# Nanobody mutations at the surface of translation initiation factor IF-1

Translation initiation factor IF-1 from Verrucomicrobiota presents a mixed surface of strands and loops, with nonpolar side chains among charged groups and backbone amides. A binder has to cover the nonpolar parts while replacing the hydrogen bonds that buried polar groups would otherwise make with water.

Target sequence: MSRPGHIEEDGIVCEVRSECVCVVQLANGHKLWAGISRRDAGKQRLAVGDRVRVEISVYDVSRGRIVMPVRRETSDDI

Starting nanobody (VHH): QVQLQQSGGGLVQAGGSLRLSCAASGRTSSILLVGWFRQAPGKEREFVGGIFWGSGSKTYADSVRGRFTISRDDAKATVYLQMNSLKPEDTAVYYCATVLIGSTSSYNPAGFIWGQGTQVTVSS

Folding the sequences together gives this model.
Amino acid sequence: MSRPGHIEEDGIVCEVRSECVCVVQLANGHKLWAGISRRDAGKQRLAVGDRVRVEISVYDVSRGRIVMPVRRETSDDI
Amino acid sequence: QVQLQQSGGGLVQAGGSLRLSCAASGRTSSILLVGWFRQAPGKEREFVGGIFWGSGSKTYADSVRGRFTISRDDAKATVYLQMNSLKPEDTAVYYCATVLIGSTSSYNPAGFIWGQGTQVTVSS
């Protein structure tokens, strides 16, 4: 359940640009910049191929916030 | 290349219900999300609710949560806003709007594709 005007969607990290910023691709092919705080980056590093949940504003679909914690139960199956 | 056609507004007594429709045409496979907005006289436009096209995930403004429901008909590429328990303060012009997959431009309302608007009037 996201904030009003925000939607949570599943996506896959397709690029890591820094410890705090990555590119996430949604199932429909849409890509967005996704971020986490430096505090959260220190706790859980992002990697290409990670399945993440992102919170996206309906007003700016090019950007999102990664919902912590990142689950990795399915990444080992590949 | 996506167009939105609205229908379903009108006059209703407080406590009543209306269903708004927003039919998309053109390259509807490009739709990322559809949102509902409203603008009352003398007020700024405000978000009402929205739906991600692929996943069906929904979000609502707090003022309508529990009273309004968004649904869709994939075959008709149509989004509905079911408005129940209507109040006089729900009186507004209602707009549907969409954003397309791959949008990289402005993250303000000018980047949306808008329907023509439909009046909803709730009398006390």

All structures and binding effects here are computed, and none is measured. Numbering runs sequentially along each chain and follows no antibody scheme. Every mutation is in the binder, and each mutant is built from and compared with the template, the best design so far.

## L32→F + G50→I + T59→N

With these mutations, predicted binding moves sharply downward. The mutant has no reliable pose, so its contacts cannot be read. In the template, binder L32 (CDR1) rests against target H30 and V61. In CDR2, G50 grazes target I7, while T59 hydrogen-bonds to the backbone of target R3, G5 and H6 and lies against G5, H6 and I7. Any of the three substitutions could disturb this fit.

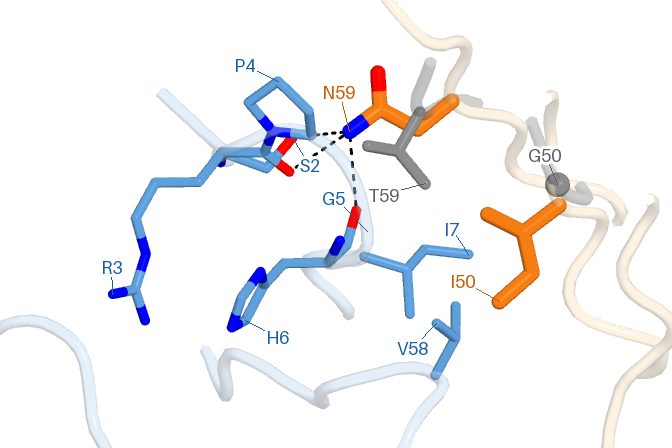
T59→N and G50→I near target G5, H6 and I7, with old side chains gray, new ones orange and target residues blue. Each close-up shows one of several predicted models, with close polar atoms joined by dashes; the text follows the consensus of the predictions, so the two can differ.

## L32→W + S57→P + Y107→R

Relative to the template, this mutant is predicted to reduce binding greatly. Again no dependable pose emerges. Tryptophan is much bulkier than the leucine beside target H30 and V61, and proline removes the CDR2 hydroxyl that bonds to target E9. Binder Y107 (CDR3) only brushes target Y59 and D60 in the template.

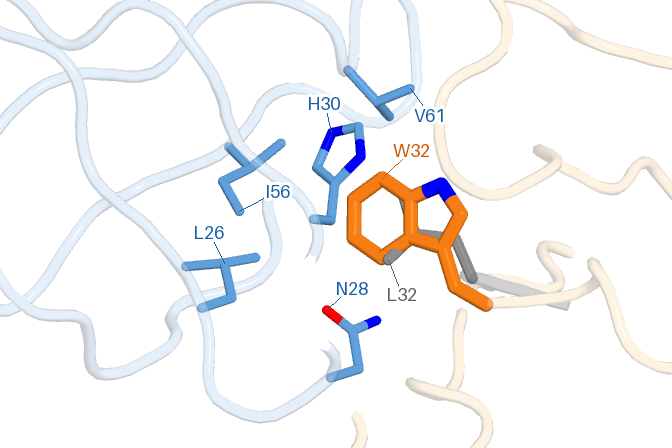
L32→W with target L26, H30 and V61.

## L32→I + L33→I + S55→F

With these installed, the nanobody is expected to be a far inferior binder. Its placement is uncertain. The isoleucines add branching next to the CDR1 backbone, where binder L32 meets target H30 and V61 and binder L33 meets target V58. Phenylalanine cannot replace the hydrogen bond from binder S55 (CDR2) to target E9.

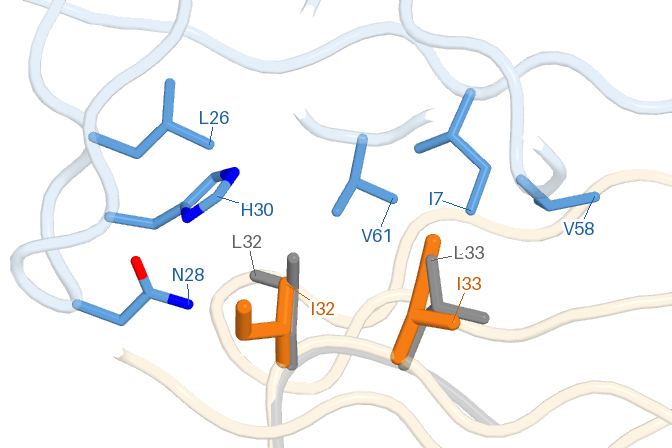
L32→I and L33→I with target H30, V58 and V61.

## L32→Y + I101→P + S103→D

For this mutant, we'd expect much weaker binding than the template's. It too lacks a trustworthy pose. Besides enlarging binder L32, it replaces I101 (CDR3), which covers target N28 and H30, with a backbone-restricting proline. It also puts a charge at binder position 103, in CDR3 near target H30, V61 and S62.

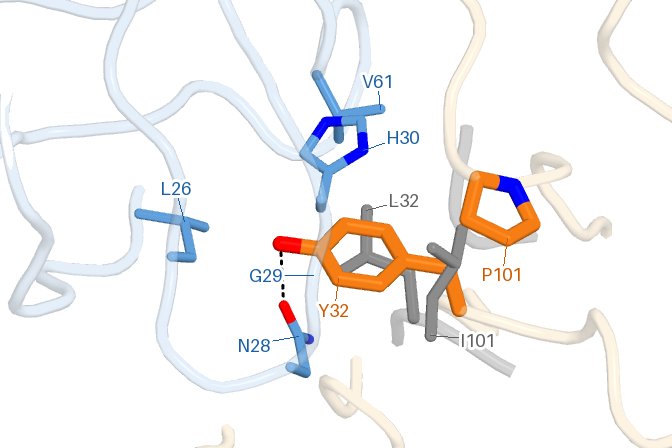
L32→Y and I101→P with target N28, H30 and V61.

## Y107→S + F112→Y

Carrying these CDR3 mutations, the binder forms a stronger predicted interaction than the template does. Binder F112 lies against target Y59, whereas Y112 lies against target V58 and hydrogen-bonds to its backbone. The added hydroxyl plausibly helps by satisfying a backbone group, though S107, which gives up faint contacts with target Y59 and D60, may also contribute. This mutant becomes the template.

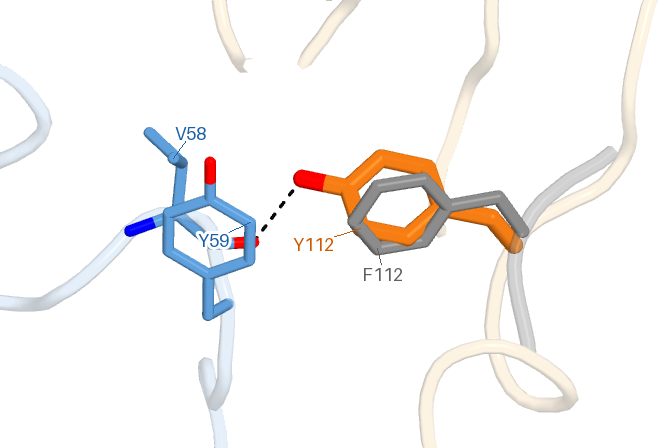
F112→Y with target V58 and Y59.

## T59→N + I101→F + S105→K

Given these mutations, the model expects diminished binding. Binder N59 still bonds to the target backbone, at R3 and H6, but loses threonine's close fit against target G5, H6 and I7. Binder F101 keeps target H30 and loses N28. In CDR3, K105 drops serine's bond to target D60, and the G102 backbone no longer bonds to target H30. These losses probably add up.

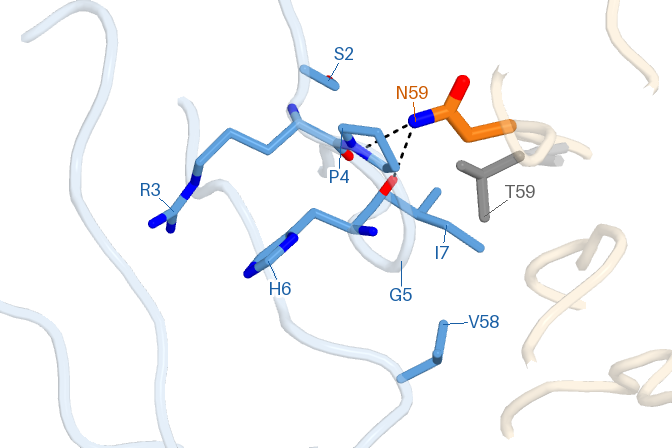
T59→N with target R3, G5, H6 and I7.

## T59→M + G102→H + S103→Q

Here predicted binding falls steeply. Binder M59 touches target I7 but has no hydroxyl for the target backbone. Binder H102 adds contact with target H30 and a backbone bond to target K31, which Q103 only skims. Binder S105 and S107 also reach target V23 and R63, respectively. The lost threonine bonds may outweigh these gains.

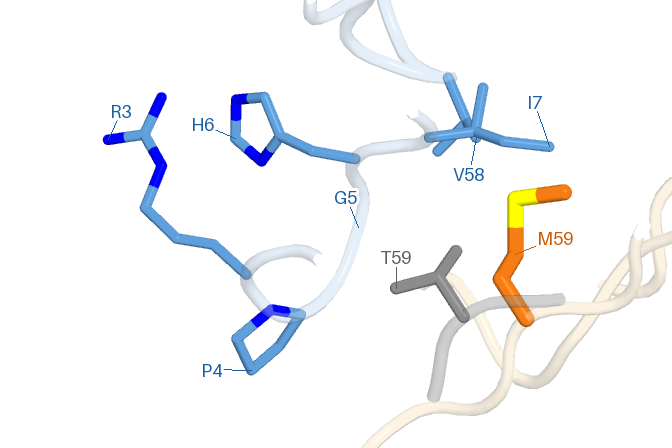
T59→M with target G5, H6 and I7.

## I101→P + S107→Y + Y112→F

This combination is predicted to weaken binding severely. No credible pose is found. With both reversions, the mutant is simply the starting design plus I101→P, which casts suspicion on the proline. It may distort CDR3 where isoleucine meets target N28 and H30. Binder Y112's bond to target V58 is also forfeited.

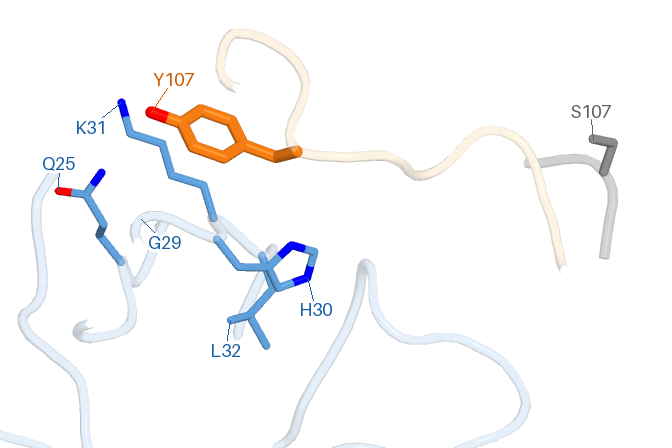
S107→Y, with the mutant laid onto the earlier design's pose, near target H30, K31 and L32.

## S103→P + S105→P + N108→E

With these CDR3 mutations installed, the nanobody is modelled as a superior binder. Binder P105 trades serine's bond to target D60 for nonpolar contact with target V23, K31, L32 and W33. The binder backbone gains hydrogen bonds from G102 to target K31, S106 to target W33 and S107 to target R63. Binder P103 and E108 remain peripheral. The prolines may hold the loop in a shape that suits the target strand. All three mutations carry forward.

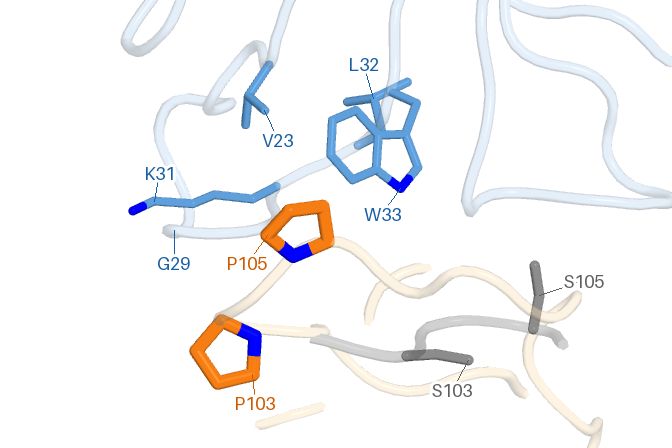
S105→P and S103→P, with the old binder laid onto the new pose, near target V23, K31 and W33.

## L32→F + G102→W

We'd expect this mutant to bind more weakly than the template. Binder F32 keeps target H30 and V61 and adds L26, and W102 retains its backbone bonds to target H30 and K31. Binder F37 and Y112 gain contact with target Y59 and V58, respectively, while P105 loses target L32. The contacts do not readily explain the decline.

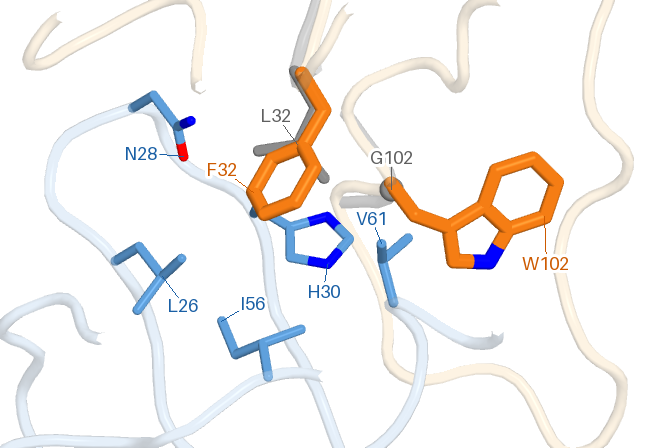
L32→F and G102→W with target L26, H30 and V61.

## F52→T + G102→R

Carrying this pair, the binder forms a predicted interaction that roughly matches the template's. Binder T52 (CDR2) keeps target I7 and E9, loses I56 and gains a hydrogen bond to E9. Binder R102 preserves its backbone bonds and leans on target H30. Binder P105 loses target L32, and S106 loses its bond to target W33. Gains and losses may cancel, and the template stays.

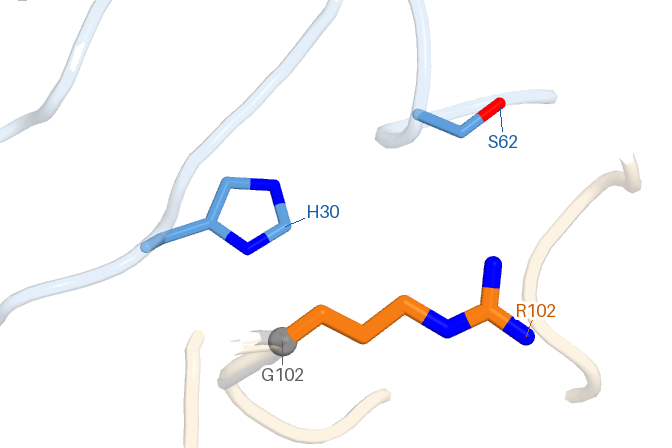
G102→R with target H30 and S62.

## L32→I + S106→K + S107→N

Given these mutations, the model expects greatly diminished binding. Binder I32 keeps target H30 but loses V61, which binder L33 now touches. In CDR3, K106 and N107 retain their backbone bonds to target W33 and R63, but G102 loses its bonds to target H30 and K31. That detachment from the strand is a likely cause.

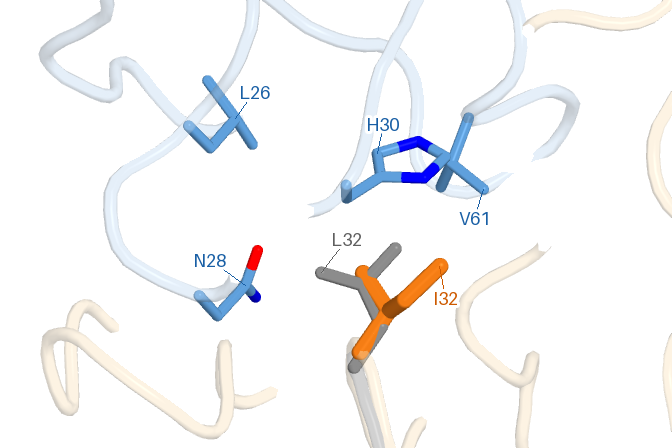
L32→I with target H30 and V61.

## G54→S + S107→Y + G111→P

For this set, predicted binding moves upward. Binder S54 (CDR2) hydrogen-bonds to target N28, where glycine makes no lasting contact. Binder Y107 exchanges a backbone bond to target R63 for contact with the W33 ring, so the original tyrosine returns with a different partner. Binder P111 stays off the target but may stiffen CDR3. The credit cannot be divided, and all three enter the template.

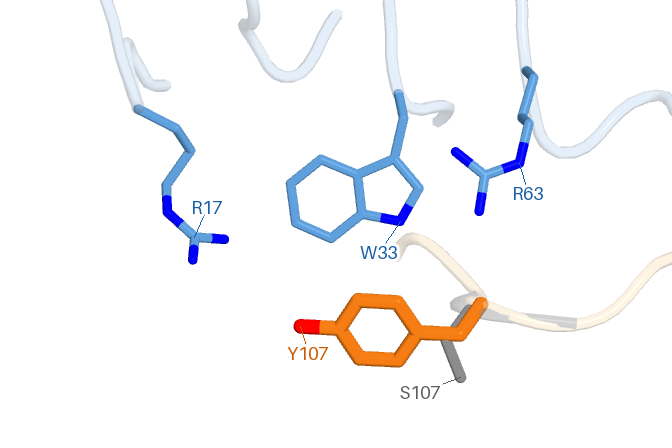
S107→Y with target R17, W33 and R63.

## T59→H + G102→Y + E108→S

This mutant is predicted to cut binding drastically. Binder H59 keeps only target I7, losing the backbone bonds to target G5 and H6, and framework residue D62 loses target P4. Binder Y102 adds contact with target H30, V61 and S62, while position 108 remains marginal. As with methionine, losing threonine's fit seems the likeliest cause.

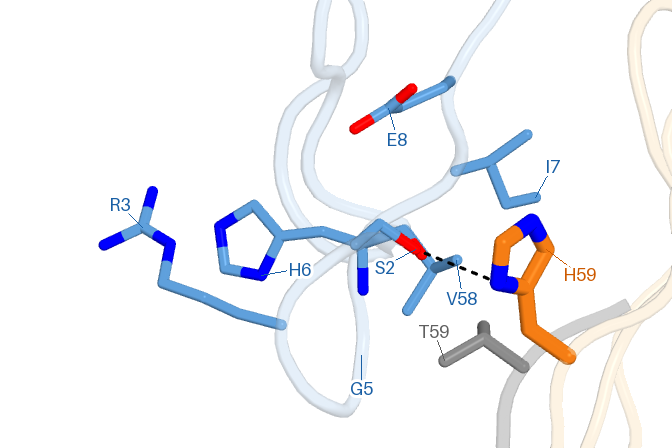
T59→H with target G5, H6 and I7.

## S54→G + E108→N + Y112→F

With these reversions installed, the nanobody is expected to be an about equivalent binder. Binder G54 loses the bond to target N28, and F112 swaps the bond to target V58 for contact with target Y59. Binder N108, like glutamate, just brushes target S62. Binder L33 gains target V58, while D62 loses target P4. Neither hydroxyl appears essential in this background, and the template is retained.

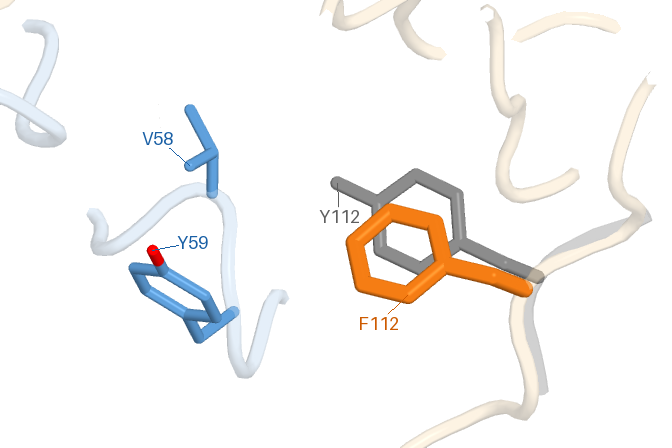
Y112→F with target V58 and Y59.

## S54→D + P105→S

For this pair, we'd expect binding weaker than the template's. Binder D54 loses the hydrogen bond to target N28. Binder S105 loses proline's contacts with target V23, K31 and W33, and S106 no longer bonds to target W33. Since the preceding mutant tolerates losing the N28 bond, the proline is the stronger suspect, though the new charge may also matter.

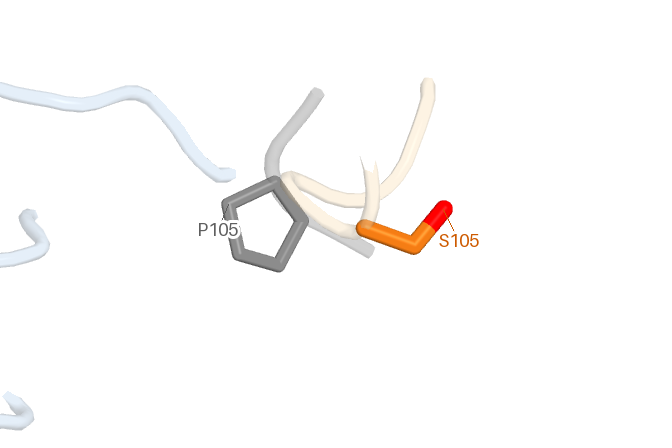
P105→S, with the old binder laid onto the new pose and no target residue close enough to draw.

## L32→F + P105→S

Carrying these mutations, the binder forms a much weaker predicted interaction than the template does. Binder F32 again adds target L26. Binder S105 makes a backbone bond to target W33, and T104 touches that residue, but proline's nonpolar contacts are gone. The drop exceeds that with S54→D + P105→S, suggesting that F32 is unfavorable despite its extra contact.

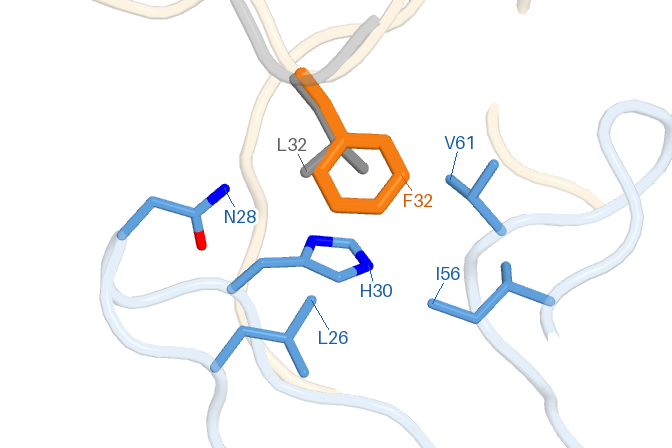
L32→F with target L26, H30 and V61.

## P103→S + P105→R

Given this pair, the model expects sharply diminished binding. Neither new residue keeps a stable hold on the target, and binder S106 loses its bond to target W33. Binder E108 gains a backbone bond to target S62. Removing both prolines probably loosens CDR3, and arginine may be a poor neighbor for target K31.

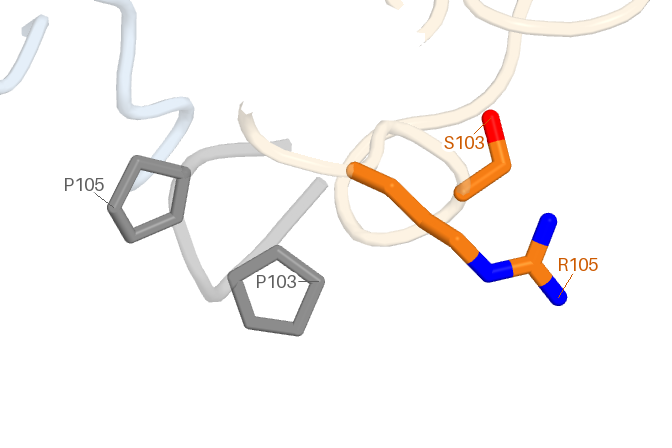
P105→R and P103→S, with the old binder laid onto the new pose and no target residue close enough to draw.

## S54→R + I101→N + P109→A

With these mutations, predicted binding moves downward. Binder R54 touches target N28 without serine's hydrogen bond. Binder N101 keeps target H30 but exchanges nonpolar contact with target N28 for a bond to its backbone. Binder A109 (CDR3) still meets target D60. Reduced nonpolar cover or a more flexible loop could account for the decline.

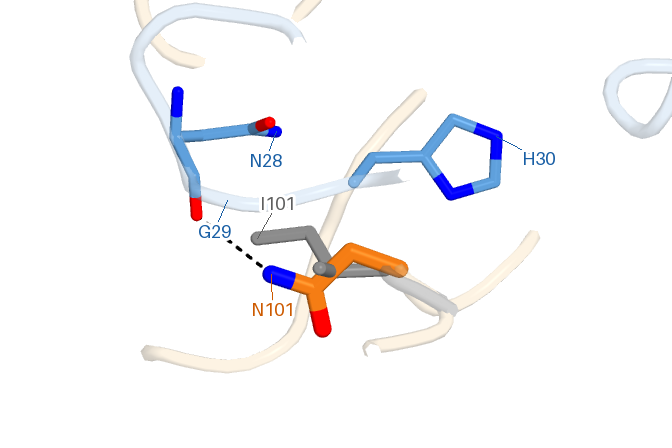
I101→N with target N28, G29 and H30.

## The resulting design

The best design overall is the starting nanobody with G54→S + S103→P + S105→P + N108→E + G111→P + F112→Y. It is predicted to bind far better than the start, and its interface is modelled with confidence.

Final sequence: QVQLQQSGGGLVQAGGSLRLSCAASGRTSSILLVGWFRQAPGKEREFVGGIFWSSGSKTYADSVRGRFTISRDDAKATVYLQMNSLKPEDTAVYYCATVLIGPTPSYEPAPYIWGQGTQVTVSS

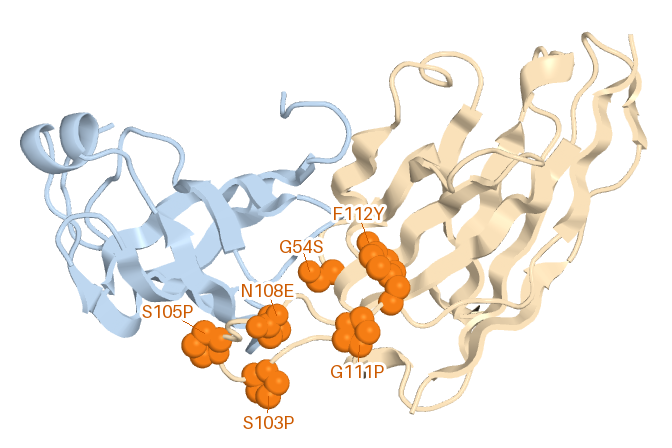
The whole final complex, with the target pale blue, the binder pale orange and side chains that differ from the start as orange spheres.

## What this target wants from a binder

The predictions favor a CDR3 whose backbone hydrogen-bonds to target H30, K31 and W33, with binder P105 against target V23, K31 and W33, and Y107 against W33. They also favor threonine at binder position 59, which combines backbone bonding and close contact at target G5 to I7. Binder L32 and I101 supply aliphatic cover around target H30. Every mutant replacing L32, T59, I101 or P105 fares worse, although always with other mutations present.

Binder S55 and S57 offer hydroxyls to target E9, and framework F47 covers target V58 and Y59. The hydroxyls of binder S54 and Y112 look dispensable, and T52 with R102 is tolerated.

The predictions argue against aromatic or β-branched residues at binder position 32, larger side chains at 59, proline at 101, and serine or arginine in place of P105. Aromatic residues at binder position 102 appear only in poorer mutants, and extra contacts alone do not ensure better predicted binding.